Biochemist: The target is a glutaredoxin family protein, with this sequence: MPNITLTLIGKPSCHLCDDARLVVNDVVAQLHSADSPAIDPGVSRLIVRELSIETDRALFDEYWEQIPVLLINGKVHNFWRIDPVRLTNSLKELL

The starting minibinder is: MEELIEEIKRLLEELRDDPELYERYSKFFERLLRKYEEFGIEEEVFIHQLMLLRDFVIKEIIRKRNN

Co-folded model of the target and the binder:
């Protein structure tokens, strides 16, 4: 079964970015504990990564007004605030 | 919010000796103001965006001084 990649685009010293990180981490943790069909030990089907607009001019130009931005498999899911229920439902549809 | 807007105006004036930077960040600022006034951007989001812009302008000012 393919991995699902969550990309959170933000920057350090950003309150909404910190809030978004907490929501993403909480949703991912809850989905891991909800007994998805047996996931191999040590391998998560939900991959979380973070990018910063401070280190990439193209990311800055594209996203600075919208950070924090959450992408699911490269497609924008939400920006500014992440609804944990909507995120959970979107991920369940992909799992 | 008015205080943050006035702070950004003051900070932008420190970029005037680099017209390209001044114009770039002034356009970002004007766009944020316009979107808030015309498109009903939530106040809390607008303040967030203003704080981001302030941080970027400050970083440019510091970079210029260290260059």
């Amino acid at each position: 079964m393919p991995n699902i990649t969550l990309t959170l685009i933000g920057k350090p010293s950003c309150h909404l970015c910190d809030d978004a990180r907490l929501v993403v981490n909480d949703v991912v943790a809850q989905l891991h504990s909800a007994d998805s069909p047996a996931i191999d030990p040590g391998v998560s089907r939900l991959i979380v990564r973070e990018l910063s607009i401070e280190t990439d001019r193209a990311l800055f130009d594209e996203y600075w007004e919208q950070i924090p931005v959450l992408l699911i498999n490269g497609k924008v899911h939400n920006f500014w605030r992440i609804d944990p229920v909507r995120l959970t439902n979107s991920l369940k549809e992909l799992l | 919010m008015e205080e943050l807007i006035e702070e950004i105006k003051r900070l932008l004036e420190e970029l005037r000796d680099d017209p390209e930077l001044y114009e770039r960040y002034s356009k970002f600022f004007e766009r944020l103001l316009r979107k808030y006034e015309e498109f009903g951007i939530e106040e809390e989001v607008f303040i967030h965006q203003l704080m981001l812009l302030r941080d970027f302008v400050i970083k440019e000012i510091i970079r210029k001084r260290n260059n």

Structural biologist: All structures and effects on binding here come from computer prediction, not laboratory measurement.

Biochemist: Is the V45I+I61V variant going to bind the target worse?

Structural biologist: No, it is predicted to bind better, and becomes the baseline. On the binder's third helix, Ile45 rests against target Trp80 as valine did, and its extra carbon may cover the ring more fully. Binder position 61 makes no lasting contact either way, though neither substitution is tested alone.

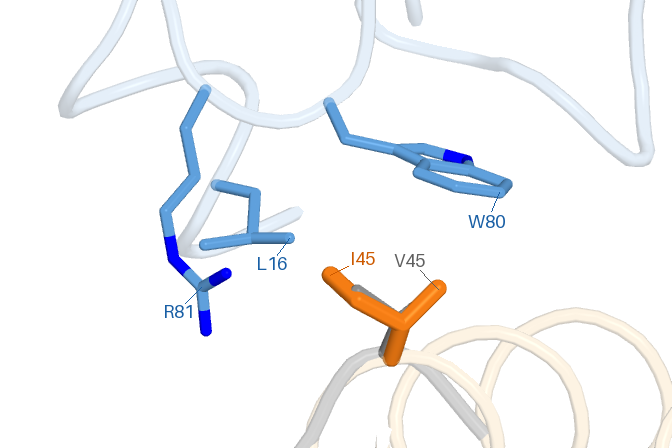
V45I beside target Leu16, Trp80 and Arg81, with the old side chain gray, the new one orange and target residues blue. Each close-up shows one of several predicted models, with close polar atoms joined by dashes; only those that persist from model to model count as bonds in the text.

Biochemist: Does R24K+K35M+Q49K bind more tightly than the baseline?

Structural biologist: No, much less tightly in the prediction. On the binder's second helix, Lys24 loses arginine's salt bridge to target Asp61, and neutral Met35 loses lysine's to Glu65. Lys49 keeps glutamine's hydrogen bond to the Glu65 backbone, but binder Leu32 slips off target Trp64 and Glu65.

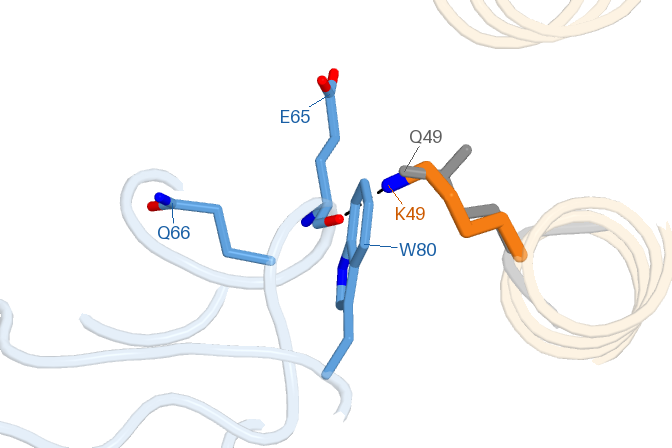
Q49K with target Glu65, Gln66 and Trp80.

Biochemist: Evaluate the effect of R31E+I45H on affinity.

Structural biologist: Predicted affinity falls sharply. Reversing the charge at binder position 31 removes a salt bridge to target Glu65. His45 still meets target Trp80 but is more polar than isoleucine, and binder Glu42 loses its pairing with target Arg81.

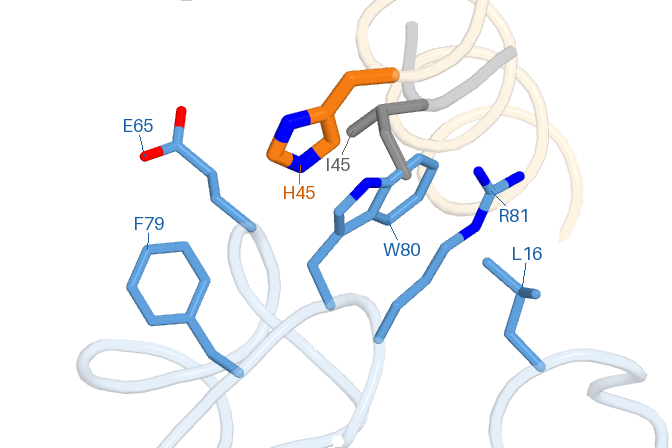
I45H with target Leu16, Trp80 and Arg81.

Biochemist: What would you expect F28K+I45E+F56E to do to binding?

Structural biologist: Probably weaken it greatly, and the model cannot place the binder reliably. In the baseline, both phenylalanines lie against target Phe60 and Trp64, while Ile45 covers Trp80. Burying charges against those rings is likely to be costly.

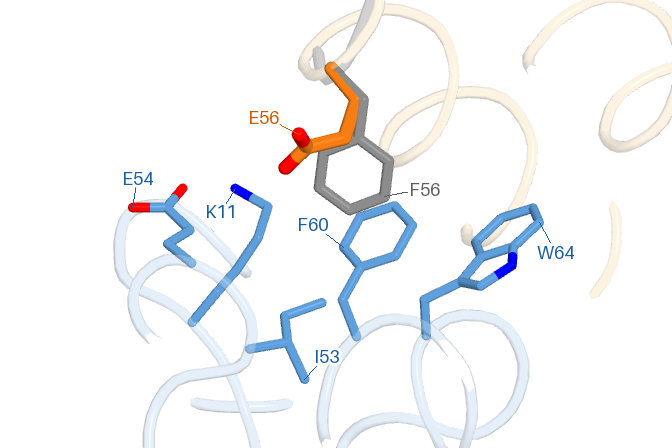
F56E overlaid on the baseline pose, near target Phe60 and Trp64.

Biochemist: Is R31H+E44R+D55P worse at binding than the baseline?

Structural biologist: Yes, far worse by prediction, with no dependable complex. The original residues form salt bridges with target Glu65, Arg81 and Lys11, respectively. Histidine is mostly neutral, arginine could repel Arg81, and proline may disrupt the binder's third helix.

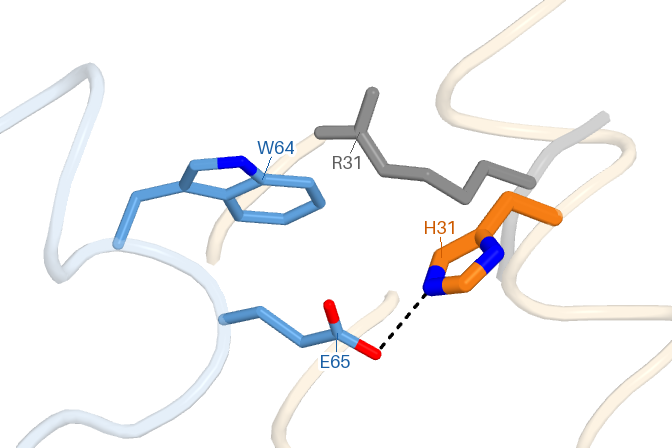
R31H with target Trp64 and Glu65.

Biochemist: Is F28W+I45D+K59R going to bind worse?

Structural biologist: Yes, much worse, the model says, and the placement is uncertain. Tryptophan may crowd target Phe60 and Trp64, and aspartate brings a charge to Trp80. Arginine could in principle keep the binder's salt bridge from position 59 to target Glu54.

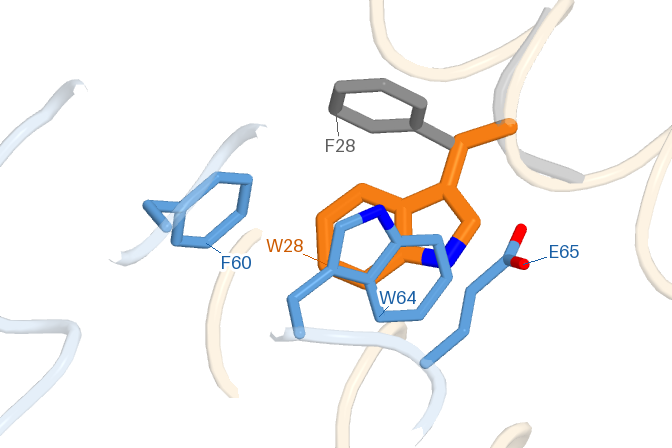
F28W overlaid on the baseline pose, near target Phe60 and Trp64.

Biochemist: Does E42D+E44L+L53Q bind more tightly?

Structural biologist: No, it is computed to bind far less tightly, without a trustworthy arrangement. Both binder glutamates pair with target Arg81 in the baseline; aspartate has less reach and leucine no charge. Gln53 also makes a hydrophobic contact with target Trp64 polar.

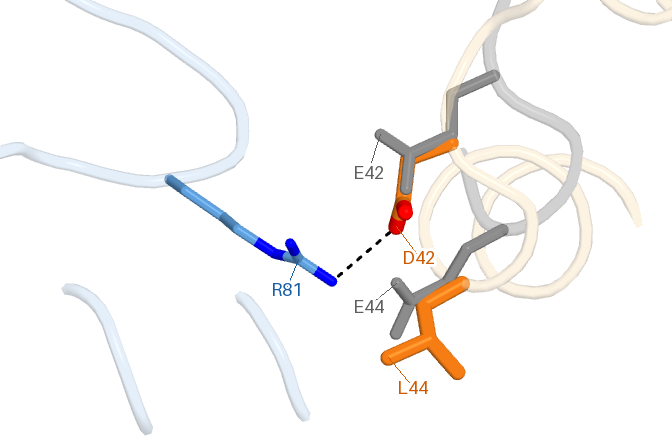
E42D and E44L with target Arg81.

Biochemist: How does R24Q+E44Q+L52N affect affinity?

Structural biologist: Predicted affinity increases, and this becomes the baseline. Gln24 gives up the salt bridge to target Asp61 but also removes a positive charge near target Arg57, which may relieve repulsion. Gln44 only grazes target Arg81, formerly a salt bridge partner. Asn52 stays against target Lys11 but loses leucine's contact with Ile67. With contacts mostly lost, the gain is not readily explained, and no one substitution can take the credit.

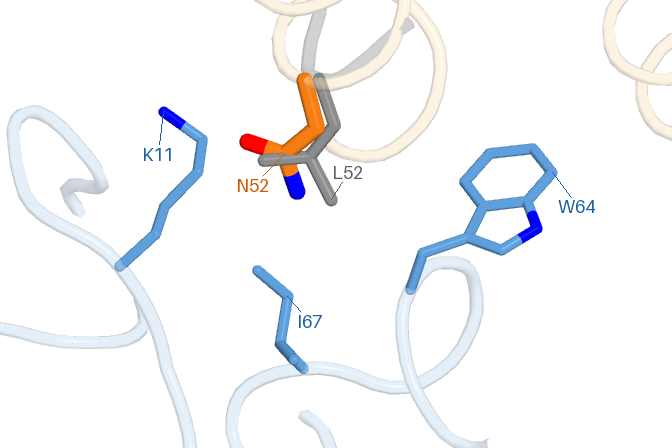
L52N with target Lys11, Trp64 and Ile67.

Biochemist: What would you expect from K35M+E42D+Q49K?

Structural biologist: Probably much weaker binding, with no reliable docking. Binder Lys35 and Gln49 normally hold target Glu65 by its side chain and backbone, respectively. Altering both while shortening Glu42, the remaining salt bridge partner of target Arg81, may loosen two anchors together.

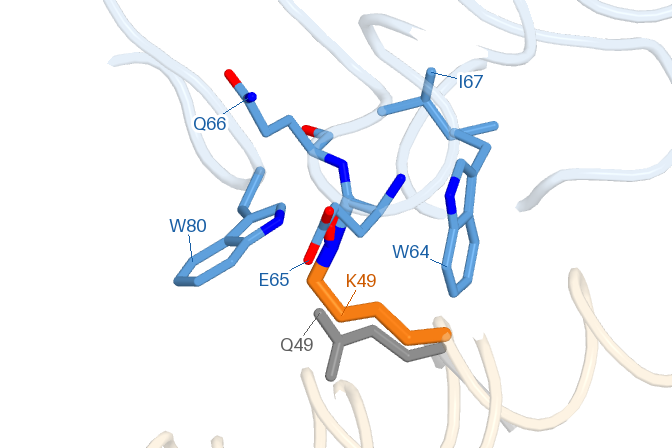
Q49K with target Trp64, Glu65 and Trp80.

Biochemist: Is Q24K+E42D worse at binding than the baseline?

Structural biologist: Yes, it is predicted to be far worse. Lys24 pairs with target Asp61 but returns a positive charge to the vicinity of Arg57. Asp42, in the binder's loop, keeps the salt bridge to target Arg81. Repulsion or the shorter reach might matter, but the contacts hardly account for so large a drop.

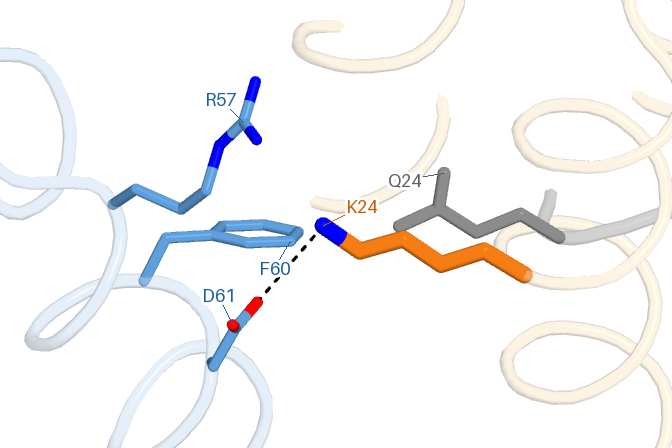
Q24K with target Arg57, Phe60 and Asp61.

Biochemist: Is K35M+Q44E going to bind worse?

Structural biologist: Yes, the model has it much worse. Glu44 regains its salt bridge to target Arg81, while Met35 loses the one to Glu65 and merely brushes that residue and Trp80. The two bridges may not be interchangeable, although either substitution could contribute.

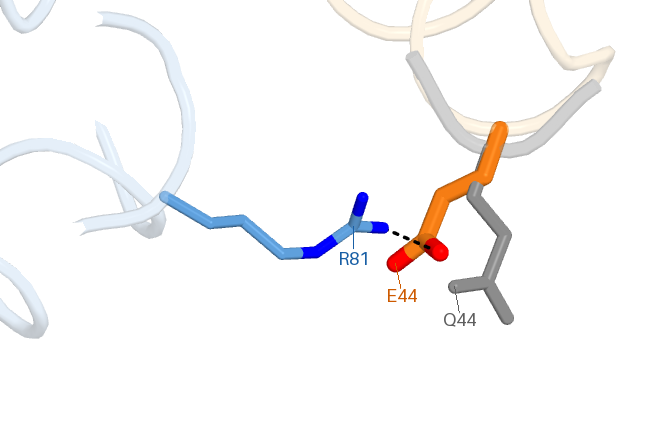
Q44E with target Arg81.

Biochemist: Does E42D+Q49K bind more tightly than the baseline?

Structural biologist: No, far less tightly as modelled, and its position is unresolved. The original residues engage target Arg81 and the Glu65 backbone. Binder Lys35 is intact this round, so this pair causes a predicted loss without K35M.

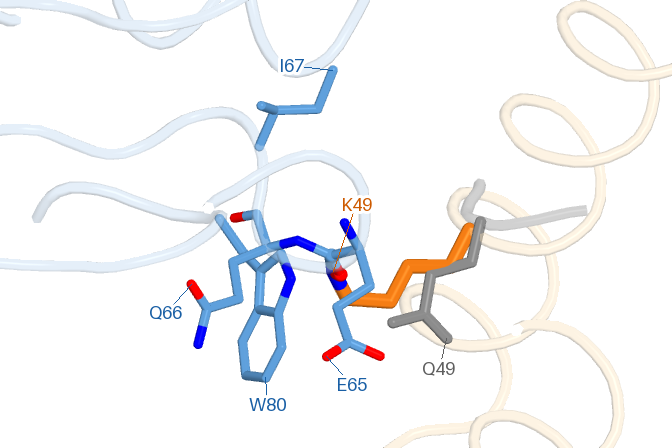
Q49K with target Glu65, Ile67 and Trp80.

Biochemist: Evaluate F28K+Q49K+F56E for affinity.

Structural biologist: Computed affinity decreases steeply, and no convincing complex emerges. Ile45 is retained this time, but charges again replace both binder rings facing target Phe60 and Trp64. That suggests the aromatic cluster matters, though Q49K clouds the inference.

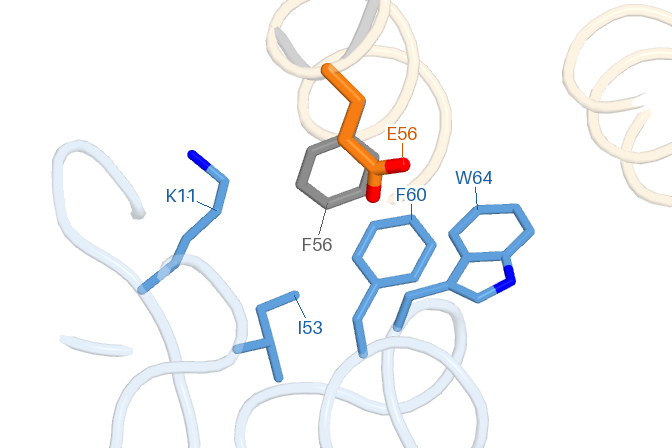
F56E overlaid on the baseline pose, near target Ile53, Phe60 and Trp64.

Biochemist: What do you expect Q24K+Q49K to do?

Structural biologist: Probably weaken binding a great deal. Lys24 again sits near both target Asp61 and Arg57, and Lys49 keeps the hydrogen bond to the Glu65 backbone. Some contacts appear elsewhere, but binder Glu42 loses target Arg81, Phe56 loses Trp64, and Leu32 loses Glu65. The lysines seem to shift the wider fit.

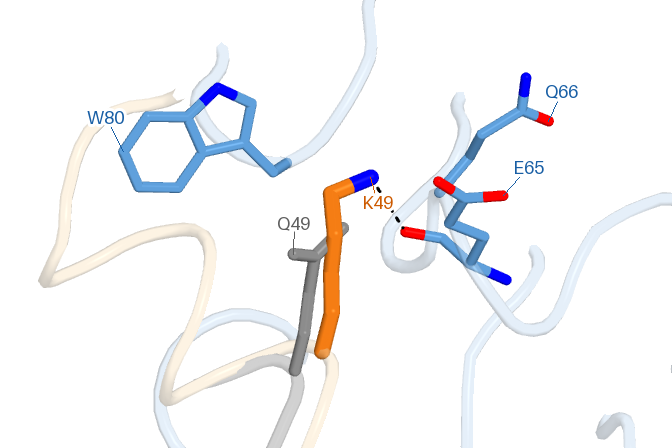
Q49K with target Glu65, Gln66 and Trp80.

Biochemist: Is Y25D+L32Y+L53M worse at binding?

Structural biologist: Yes, it is expected to be far worse, with no clear binding mode. In the baseline, binder Tyr25 skims target Phe60 and both leucines nestle against Trp64. Aspartate adds charge beside a ring, while bulky tyrosine and flexible methionine may fit Trp64 poorly.

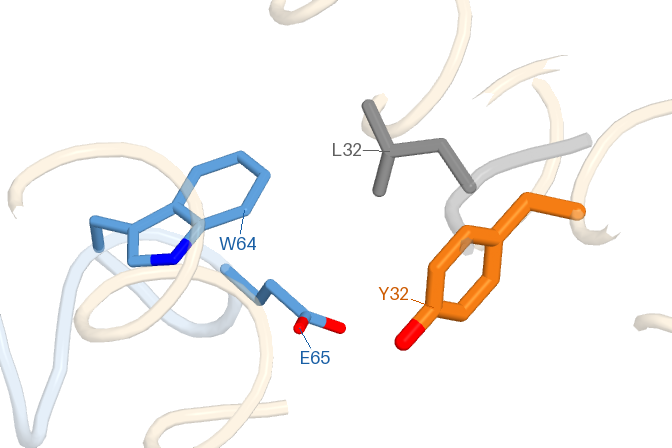
L32Y overlaid on the baseline pose, near target Trp64 and Glu65.

Biochemist: Is R31F+Q49N+F56L going to bind worse?

Structural biologist: Yes, much worse in the prediction, and the docking is unreliable. Phe31 cannot form arginine's salt bridge to target Glu65, and the shorter Asn49 may miss that residue's backbone. Leu56 remains hydrophobic but may underfill the space among target Lys11, Ile53, Phe60 and Trp64.

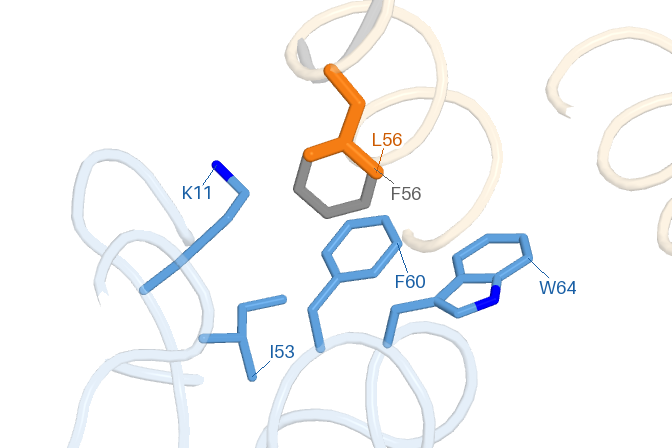
F56L overlaid on the baseline pose, near target Lys11, Ile53, Phe60 and Trp64.

Biochemist: Does K35M+Q49K bind more tightly than the baseline?

Structural biologist: No, predicted binding is far weaker, and the binder has no settled position. Both original residues grip target Glu65, so the pair plausibly undermines that site. Neither is tested alone, which leaves their shares unknown.

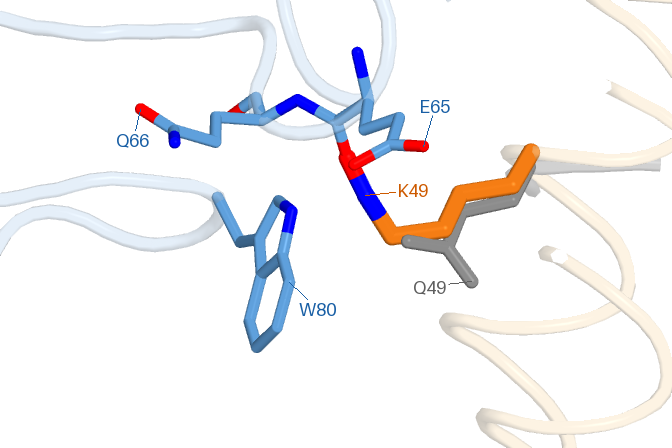
Q49K with target Glu65, Gln66 and Trp80.

Biochemist: Which design comes out best overall?

Structural biologist: The round eight baseline, carrying R24Q+E44Q+V45I+L52N+I61V. It is predicted to bind far better than the starting design, with a confidently modelled interface. Its sequence is: MEELIEEIKRLLEELRDDPELYEQYSKFFERLLRKYEEFGIEEQIFIHQLMNLRDFVIKEVIRKRNN

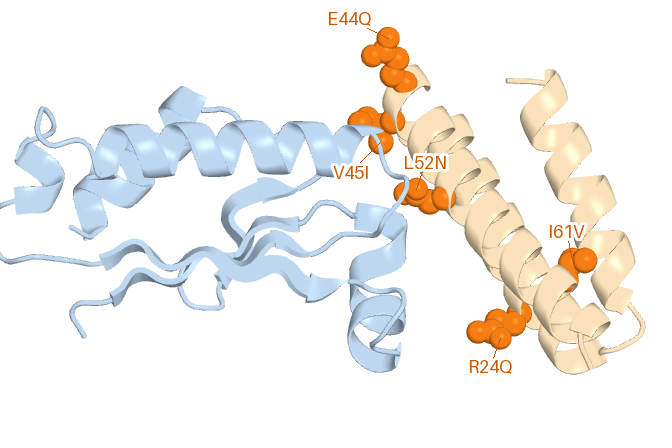
The final complex, with the target pale blue, the binder pale orange and side chains that differ from the start as orange spheres.

Biochemist: What does this target want from a binder?

Structural biologist: The predictions favor a hydrophobic center: binder Phe28 and Phe56 against target Phe60 and Trp64, Leu32 and Leu53 against Trp64, and Ile45 against Trp80. Around it, they favor positive Arg31 and Lys35 for target Glu65, Lys59 for Glu54, and negative Glu42 and Asp55 for Arg81 and Lys11. Binder Gln49 and His48 supply hydrogen bonds to the target backbone at Glu65 and Ile67. Neutral amides suit binder positions 24, 44 and 52, at least together.

They disfavor designs with charged or polar replacements in the hydrophobic center, fewer positive partners for target Glu65, lysine at binder position 24 or 49, or aspartate at 42. Every round combines substitutions, so these preferences are inferred from combinations.